# Mutating a nanobody against a peptidase A2 domain-containing protein

The starting design was a 113-residue nanobody (VHH) set against a helix and neighbouring strand of a peptidase A2 domain-containing protein. All structures and binding outcomes here were computed; none came from an assay.

Target sequence: MAITFKYKSIKRPGGNIVKTPSIPITLHGNSEINIEVIALLDTGADLSVIPQDIAELLNIDLTGEKDKSRGIGGEVNIINTKISINLKKGHESYDFEIPVQVILGDGKIPVILGRKGFFDKFKITFDQANEKVSLKRHTRLNY

Starting nanobody: QVQLQESGGGLVQPGGSLRLSCAASGTNFDGKTAGWYRQAPGKERELVASISKDGLTAYAESVEGRFTISRDNVKNTLYLQMNSLKPEDTAMYYCRDFRYDSWGQGTQVTVSS

Here is the predicted structure of the unmutated complex.
């Protein structure tokens, strides 16, 4: 069964508000901490991304080795980790763990769902004209 | 130097309420993630509530619906409103600015008949 979301308004860096293919998800942190966020579905992102303040809310350990990532706007410090998420609507509920990059610093960025770990699990349909996105659980065939 | 001072703890009966405060100096809560932790005797310190720079809040499942974190940026003070208190909420409570790895002395909350 497919689940469908209307596009959601998201604040871009610089303060502009745009409608994007963004969906509500629950992020699961340490110590049974959970938050609901609006996450952008981004086919151009290899890995999912969460900003530092969201990682802090979830009590994610940020003391590990920092790495660097180059993207829009230059080089940023990151921490590679994994996070458990829940996606639900109506009677559909999916739980899984995804790899994420925690982007360190004070910049405002959305939570981004990228290809690895998330897009693998769904057939995703973007209907830009109607500002809707649909996700259908993708079951791989065994051969 | 970042200094955090917790207050507002005390002895309360089950079902009661307390409001904890955390005054900060050497840092501002505005623009940062902040939170409340607790530590019961013989247990590890655990995060119970956090608030982001934009006001998004998160709660441990054990306190969700009963505790409310808030921040007053004018007074540079973090709050924890605790309602419907239970004996298992008994602990030393600490506030934290997540960007600085230091702890205050805490404030004791005891929930007992």
């Amino acid at each position: 069964m497919a689940i469908t979301f209307k596009y959601k308004s998201i604040k871009r860096p610089g303060g502009n508000i745009v409608k994007t293919p963004s969906i509500p998800i629950t992020l699961h942190g340490n110590s049974e901490i959970n938050i609901e966020v609006i996450a952008l579905l981004d086919t151009g992102a290899d890995l999912s991304v969460i900003p530092q303040d969201i990682a802090e809310l979830l009590n994610i350990d940020l003391t590990g080795e920092k790495d660097k990532s180059r993207g829009i706007g230059g080089e940023v410090n990151i921490i590679n980790t994994k996070i458990s998420i829940n996606l639900k609507k109506g009677h559909e509920s999916y739980d899984f763990e995804i790899p994420v990059q925690v982007i360190l610093g004070d910049g405002k960025i959305p939570v981004i769902l990228g290809r690895k770990g998330f897009f693998d699990k769904f057939k995703i349909t973007f209907d830009q004209a109607n500002e809707k996105v649909s996700l259908k659980r993708h079951t791989r065939l065994n051969y | 130097q970042v200094q955090l001072q917790e207050s507002g703890g005390g002895l309360v009966q089950p079902g009661g309420s307390l409001r904890l405060s955390c005054a900060a100096s050497g840092t501002n809560f505005d623009g940062k993630t902040a939170g409340w932790y607790r530590q019961a005797p013989g247990k590890e310190r655990e995060l119970v509530a956090s608030i982001s720079k934009d006001g998004l809040t998160a709660y441990a499942e054990s306190v969700e619906g009963r505790f409310t974190i808030s921040r007053d940026n004018v007074k540079n003070t973090l709050y924890l409103q605790m309602n419907s208190l239970k004996p298992e909420d008994t602990a030393m409570y600490y506030c934290r600015d997540f960007r600085y790895d230091s702890w205050g002395q805490g404030t004791q909350v005891t929930v007992s008949s």

Numbering runs sequentially along each chain, without an antibody scheme, and all mutations are in the binder.

Binder residues T33, S50, S52, L56 and A58 clustered around L57 on the target's helix, with S50 hydrogen bonding to its backbone. Target E56 took a hydrogen bond from binder T33, packed against F98 and formed a salt bridge with R99, which also reached target D106. Binder K53 and D54 lay near target D53, while framework residues Y37, L47 and E61 met target N59, I33 and E32.

## Mutant 1

T33R, Y59M, F98Q and R99H together were predicted to be severely damaging. No reliable pose emerged. Binder T33, F98 and R99 had all contacted target E56, so replacing them at once may have dismantled that part of the interface.

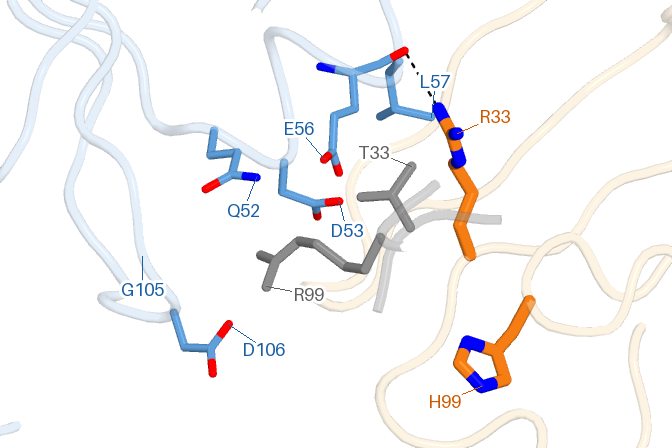
T33R and R99H near target E56, L57 and D106, with old side chains gray, new ones orange and target residues blue. Throughout, dashed lines are the polar contacts of just the one model drawn; the text goes by what most predictions agree on, which may be fewer bonds.

## Mutant 2

With F29L and S52N, predicted affinity rose, and this mutant became the current lead. Binder S52 had only packed against target L57. Asparagine kept that contact while packing on target D53 and hydrogen bonding to it, a natural role for an amide beside a carboxylate.

Nearby, binder K53 lost its packing on target D53 and its hydrogen bond to the D106 backbone, but now formed a salt bridge with D53. Position 29 made no lasting contact either way, so S52N was the likelier contributor, though it was never tested alone.

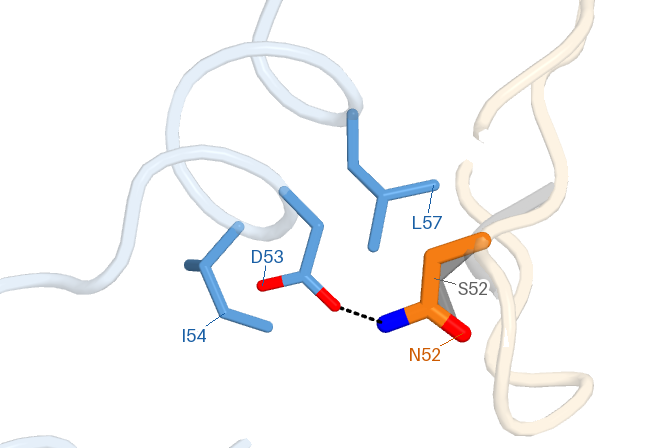
S52N beside target D53, I54 and L57.

## Mutant 3

L56A, A58Y and R99S made the modelled interaction much weaker, leaving no dependable pose. Binder L56 and A58 had both rested on target L57, and shrinking one while enlarging the other may have spoiled that fit. Serine also lacked the charge behind R99's salt bridges.

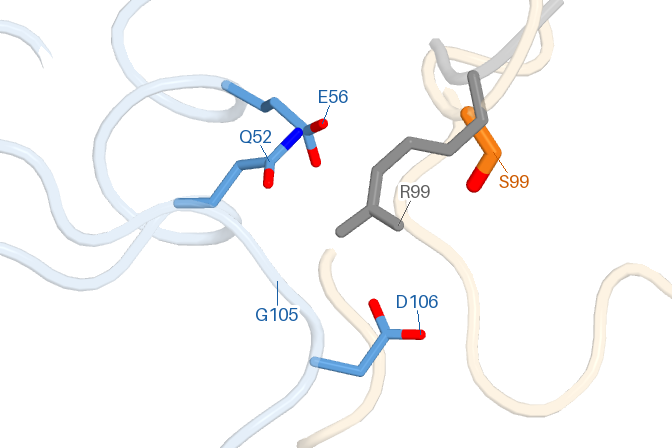
R99S overlaid on the current lead's pose, near target Q52, E56 and D106.

## Mutant 4

The mutant carrying K53R, L56V, F98L and R99K was predicted to bind far more weakly. Binder R53 kept the salt bridge to target D53 and added backbone hydrogen bonds to D106 and G107. Binder V56 and L98 still touched target L57 and E56, respectively, but K99 lost arginine's contacts. The smaller hydrophobic side chains may have packed less well, although no single cause was isolated.

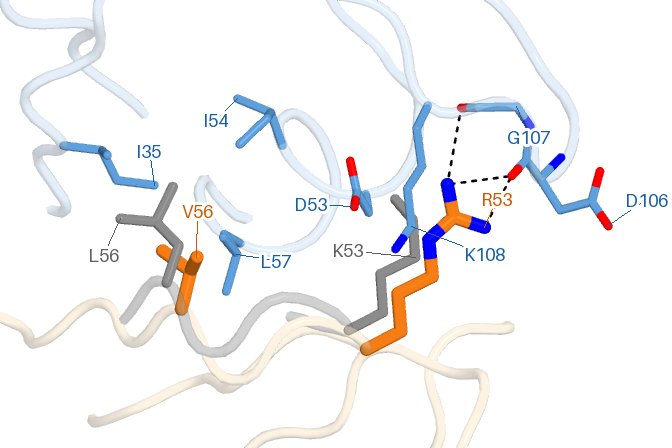
K53R and L56V among target D53, L57, D106 and G107.

## Mutant 5

Predicted affinity fell with K53R, A58F and Y59N. The nanobody adopted a different pose, with its position 53 salt bridge moving from target D53 to E56. Binder F58 lost alanine's contact with target L57, and binder N59 lost tyrosine's faint touch on target E32, I33 and N34. Perhaps phenylalanine was too large for the original arrangement.

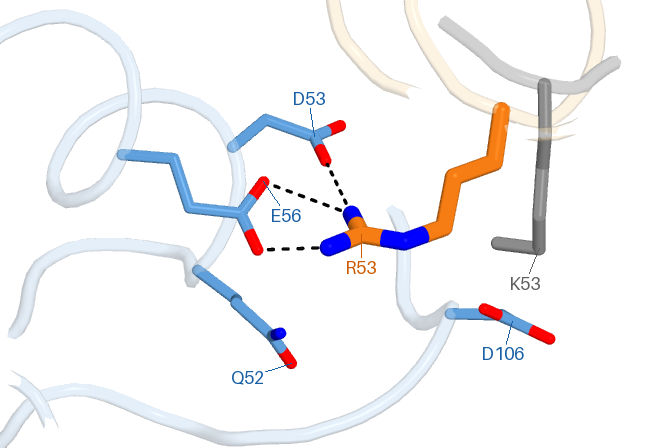
K53R near target D53 and E56, with the previous binder overlaid on the new pose.

## Mutant 6

Combining T33N, N52K, T57S and Y59R was predicted to be highly damaging. Binder N33 still hydrogen bonded to target E56, K52 formed a salt bridge with target D53, and R59 made a backbone hydrogen bond with target N34. However, binder K53 lost its own salt bridge, and L56 shifted from target L57 to I35. The new contacts may simply have displaced better ones.

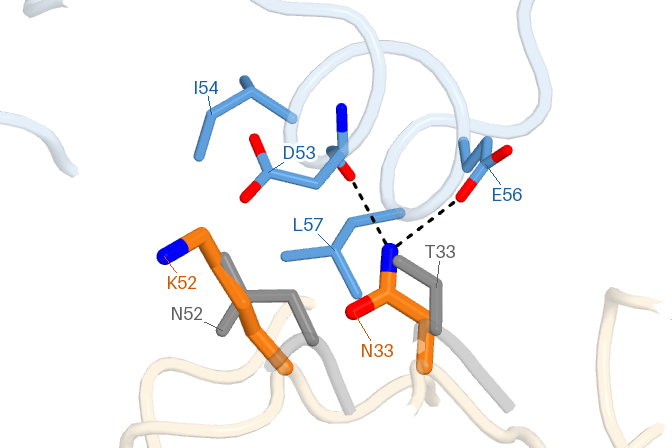
N52K and T33N against target D53, I54, E56 and L57.

## Mutant 7

N52H, D54E, L56R and R99N sharply weakened the modelled interaction. The complex could not be placed with confidence. Histidine replaced the amide that had bonded to target D53, and arginine put a charge where leucine had covered target L57. Either could plausibly have disturbed the grip on the helix.

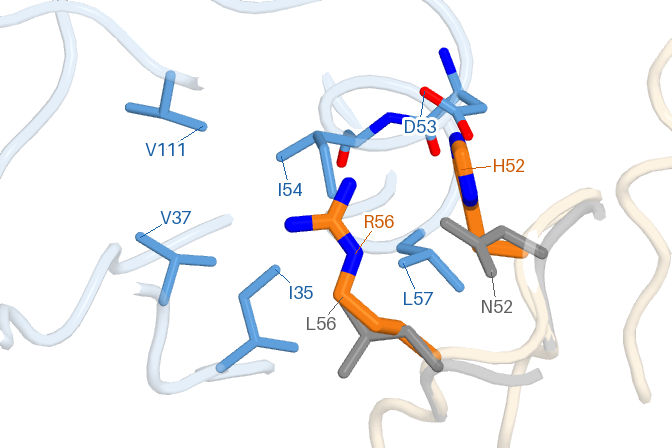
N52H and L56R overlaid on the current lead's pose, near target D53, I54 and L57.

## Mutant 8

With K53R, L56H and T57H, predicted affinity dropped steeply. Binder R53 paired with target D106 instead of D53, and H56 only grazed target L57, where leucine had packed. Binder position 57 stayed marginal against target I35. The loss suggested that an alternative salt bridge could not make up for poorer hydrophobic contact.

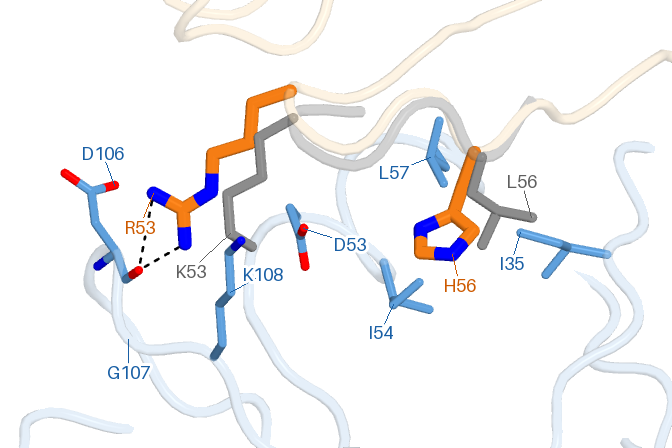
K53R and L56H near target D53, L57 and D106.

## Mutant 9

N28T, K32S, R99K and D101N were predicted to be advantageous, and they were carried forward in the current lead. The contacts did not explain why. Binder positions 28, 32 and 101 had no stable target contact before or after, and K99 gave up arginine's packing and its salt bridges to target E56 and D106. Those bridges thus appeared dispensable, making R99K a less likely culprit in mutant 4.

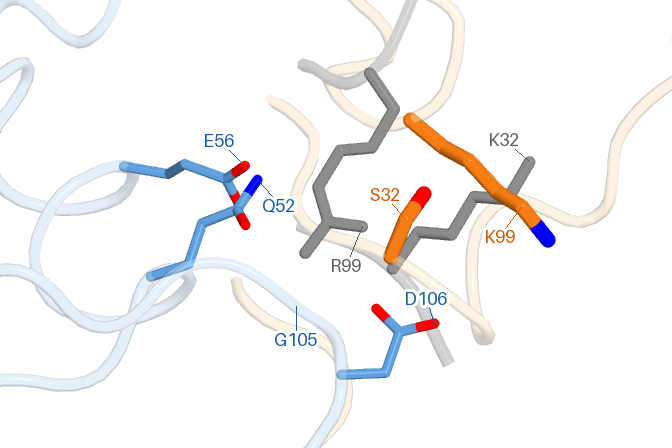
R99K and K32S, shown with target Q52, E56 and D106.

## Mutant 10

The set T33D, S50D, K53R and Y59N was predicted to bind much more weakly. It gave no trustworthy pose. Binder T33 had hydrogen bonded to target E56, and S50 to the backbone of target L57. Swapping both hydroxyls for carboxylates probably brought repulsion and poorly solvated charge to an already acidic helix.

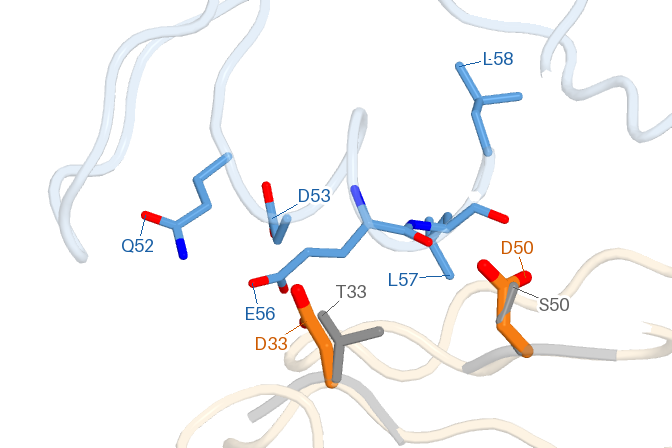
S50D and T33D overlaid on the current lead's pose, beside target D53, E56 and L57.

## Mutant 11

N52Y, D54E, R96P and F98Q caused a large fall in predicted affinity, with no convincing pose. Tyrosine may have been too bulky where binder N52 had fitted against target D53 and L57. Glutamine removed the ring that had rested on target E56, and proline could have distorted the base of CDR3.

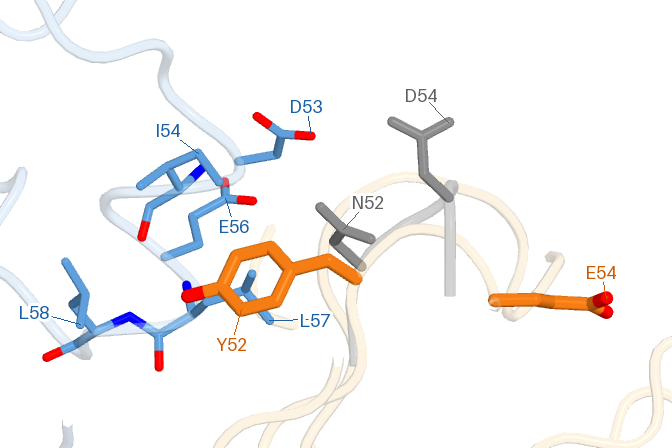
N52Y and D54E overlaid on the current lead's pose, near target D53 and L57.

## Mutant 12

K53S, D54E and Y100T were predicted to be tolerated, with essentially no change, so the current lead stayed. Binder S53 lost lysine's salt bridge to target D53. Binder E54 packed and paired with target K108, whereas aspartate had sat near the like charge of target D53. Position 100 made no steady contact. The gain and loss may have cancelled, or neither mattered much.

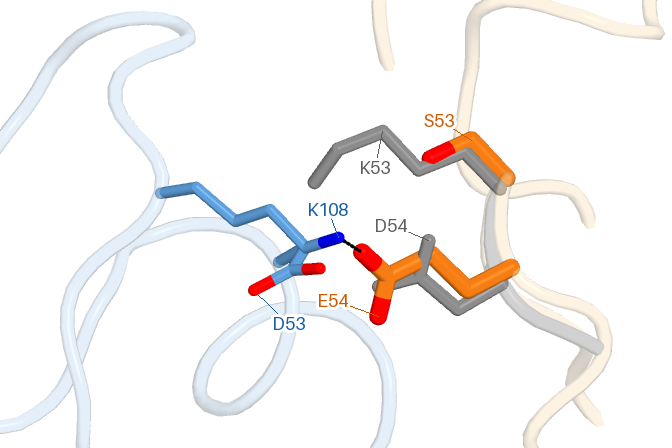
D54E and K53S with target D53 and K108.

## Mutant 13

The modelled interaction became far weaker with T33N, L56Y, A58K and F98K. No pose was well supported. All four binder positions had touched target E56 or L57, and a large ring and two lysines probably suited those close contacts poorly, despite the target's nearby negative charge.

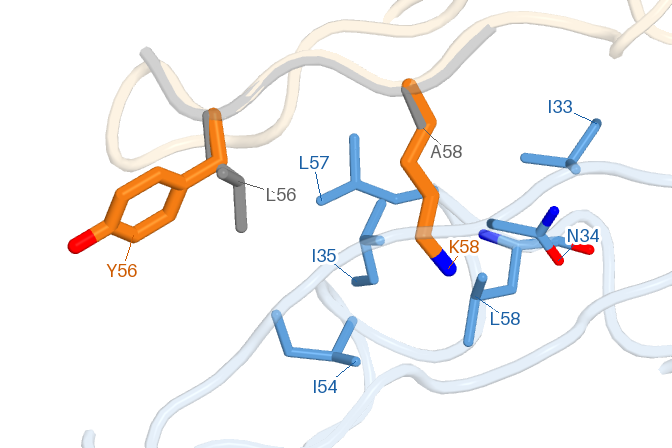
L56Y and A58K overlaid on the current lead's pose, near target I35, I54 and L57.

## Mutant 14

D30A, A34L and L56M yielded a mutant predicted to bind more tightly, which became the current lead. Binder L56 had packed on target L57, and the longer, flexible methionine covered both L57 and I54. That wider hydrophobic contact was a plausible explanation. Binder positions 30 and 34 had no persistent target contacts, but could have contributed indirectly.

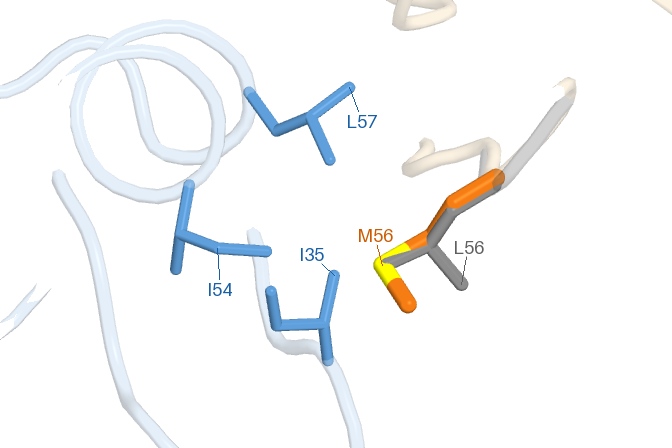
L56M beside target I35, I54 and L57.

## Mutant 15

T33Y, M56Y and F98G were predicted to be very damaging. The model found no credible pose. Rigid rings replaced the binder's threonine at target E56 and its methionine at target I54 and L57, possibly crowding the helix. Glycine also left no side chain to pack on target E56.

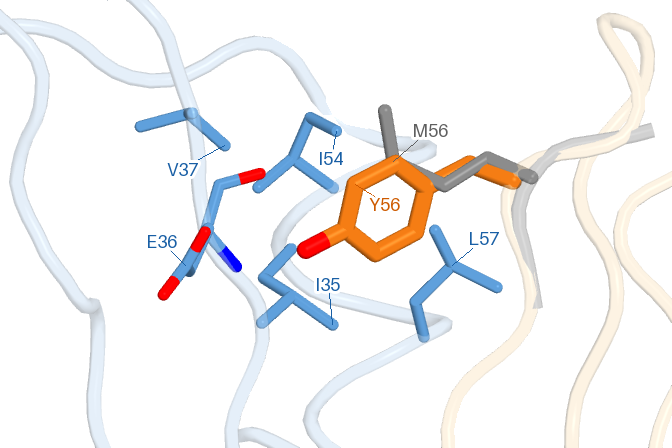
M56Y overlaid on the current lead's pose, near target I35, I54 and L57.

## The final design and what the target wants

Mutant 14 was the best overall, with a confidently modelled interface and far stronger predicted binding than the start. It carried N28T, F29L, D30A, K32S, A34L, S52N, L56M, R99K and D101N.

Final nanobody: QVQLQESGGGLVQPGGSLRLSCAASGTTLAGSTLGWYRQAPGKERELVASINKDGMTAYAESVEGRFTISRDNVKNTLYLQMNSLKPEDTAMYYCRDFKYNSWGQGTQVTVSS

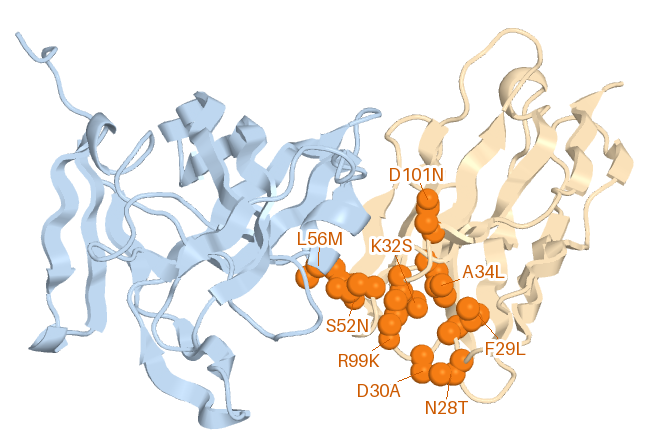
The final complex, with the target pale blue, the binder pale orange and side chains that differ from the start as orange spheres.

The predictions favored a close fit around the target's helix. At target L57 and I54, that meant a flexible hydrophobic side chain at binder position 56, a small alanine at 58 and serine at 50 to hydrogen bond with the L57 backbone. Target D53 was suited by binder N52, and target E56 by the hydroxyl of binder T33 and the ring of F98. Binder Y37, L47 and E61 completed the interface at target N59, I33 and E32.

Salt bridges seemed more negotiable: those from binder R99 and K53 could each be lost without a net predicted penalty, and every mutant containing K53R fared worse. The predictions argued against bulky or charged replacements at binder positions 33, 50, 52, 56 and 58, and against giving up F98. Since every mutant combined several mutations, these preferences remained inferences about each position.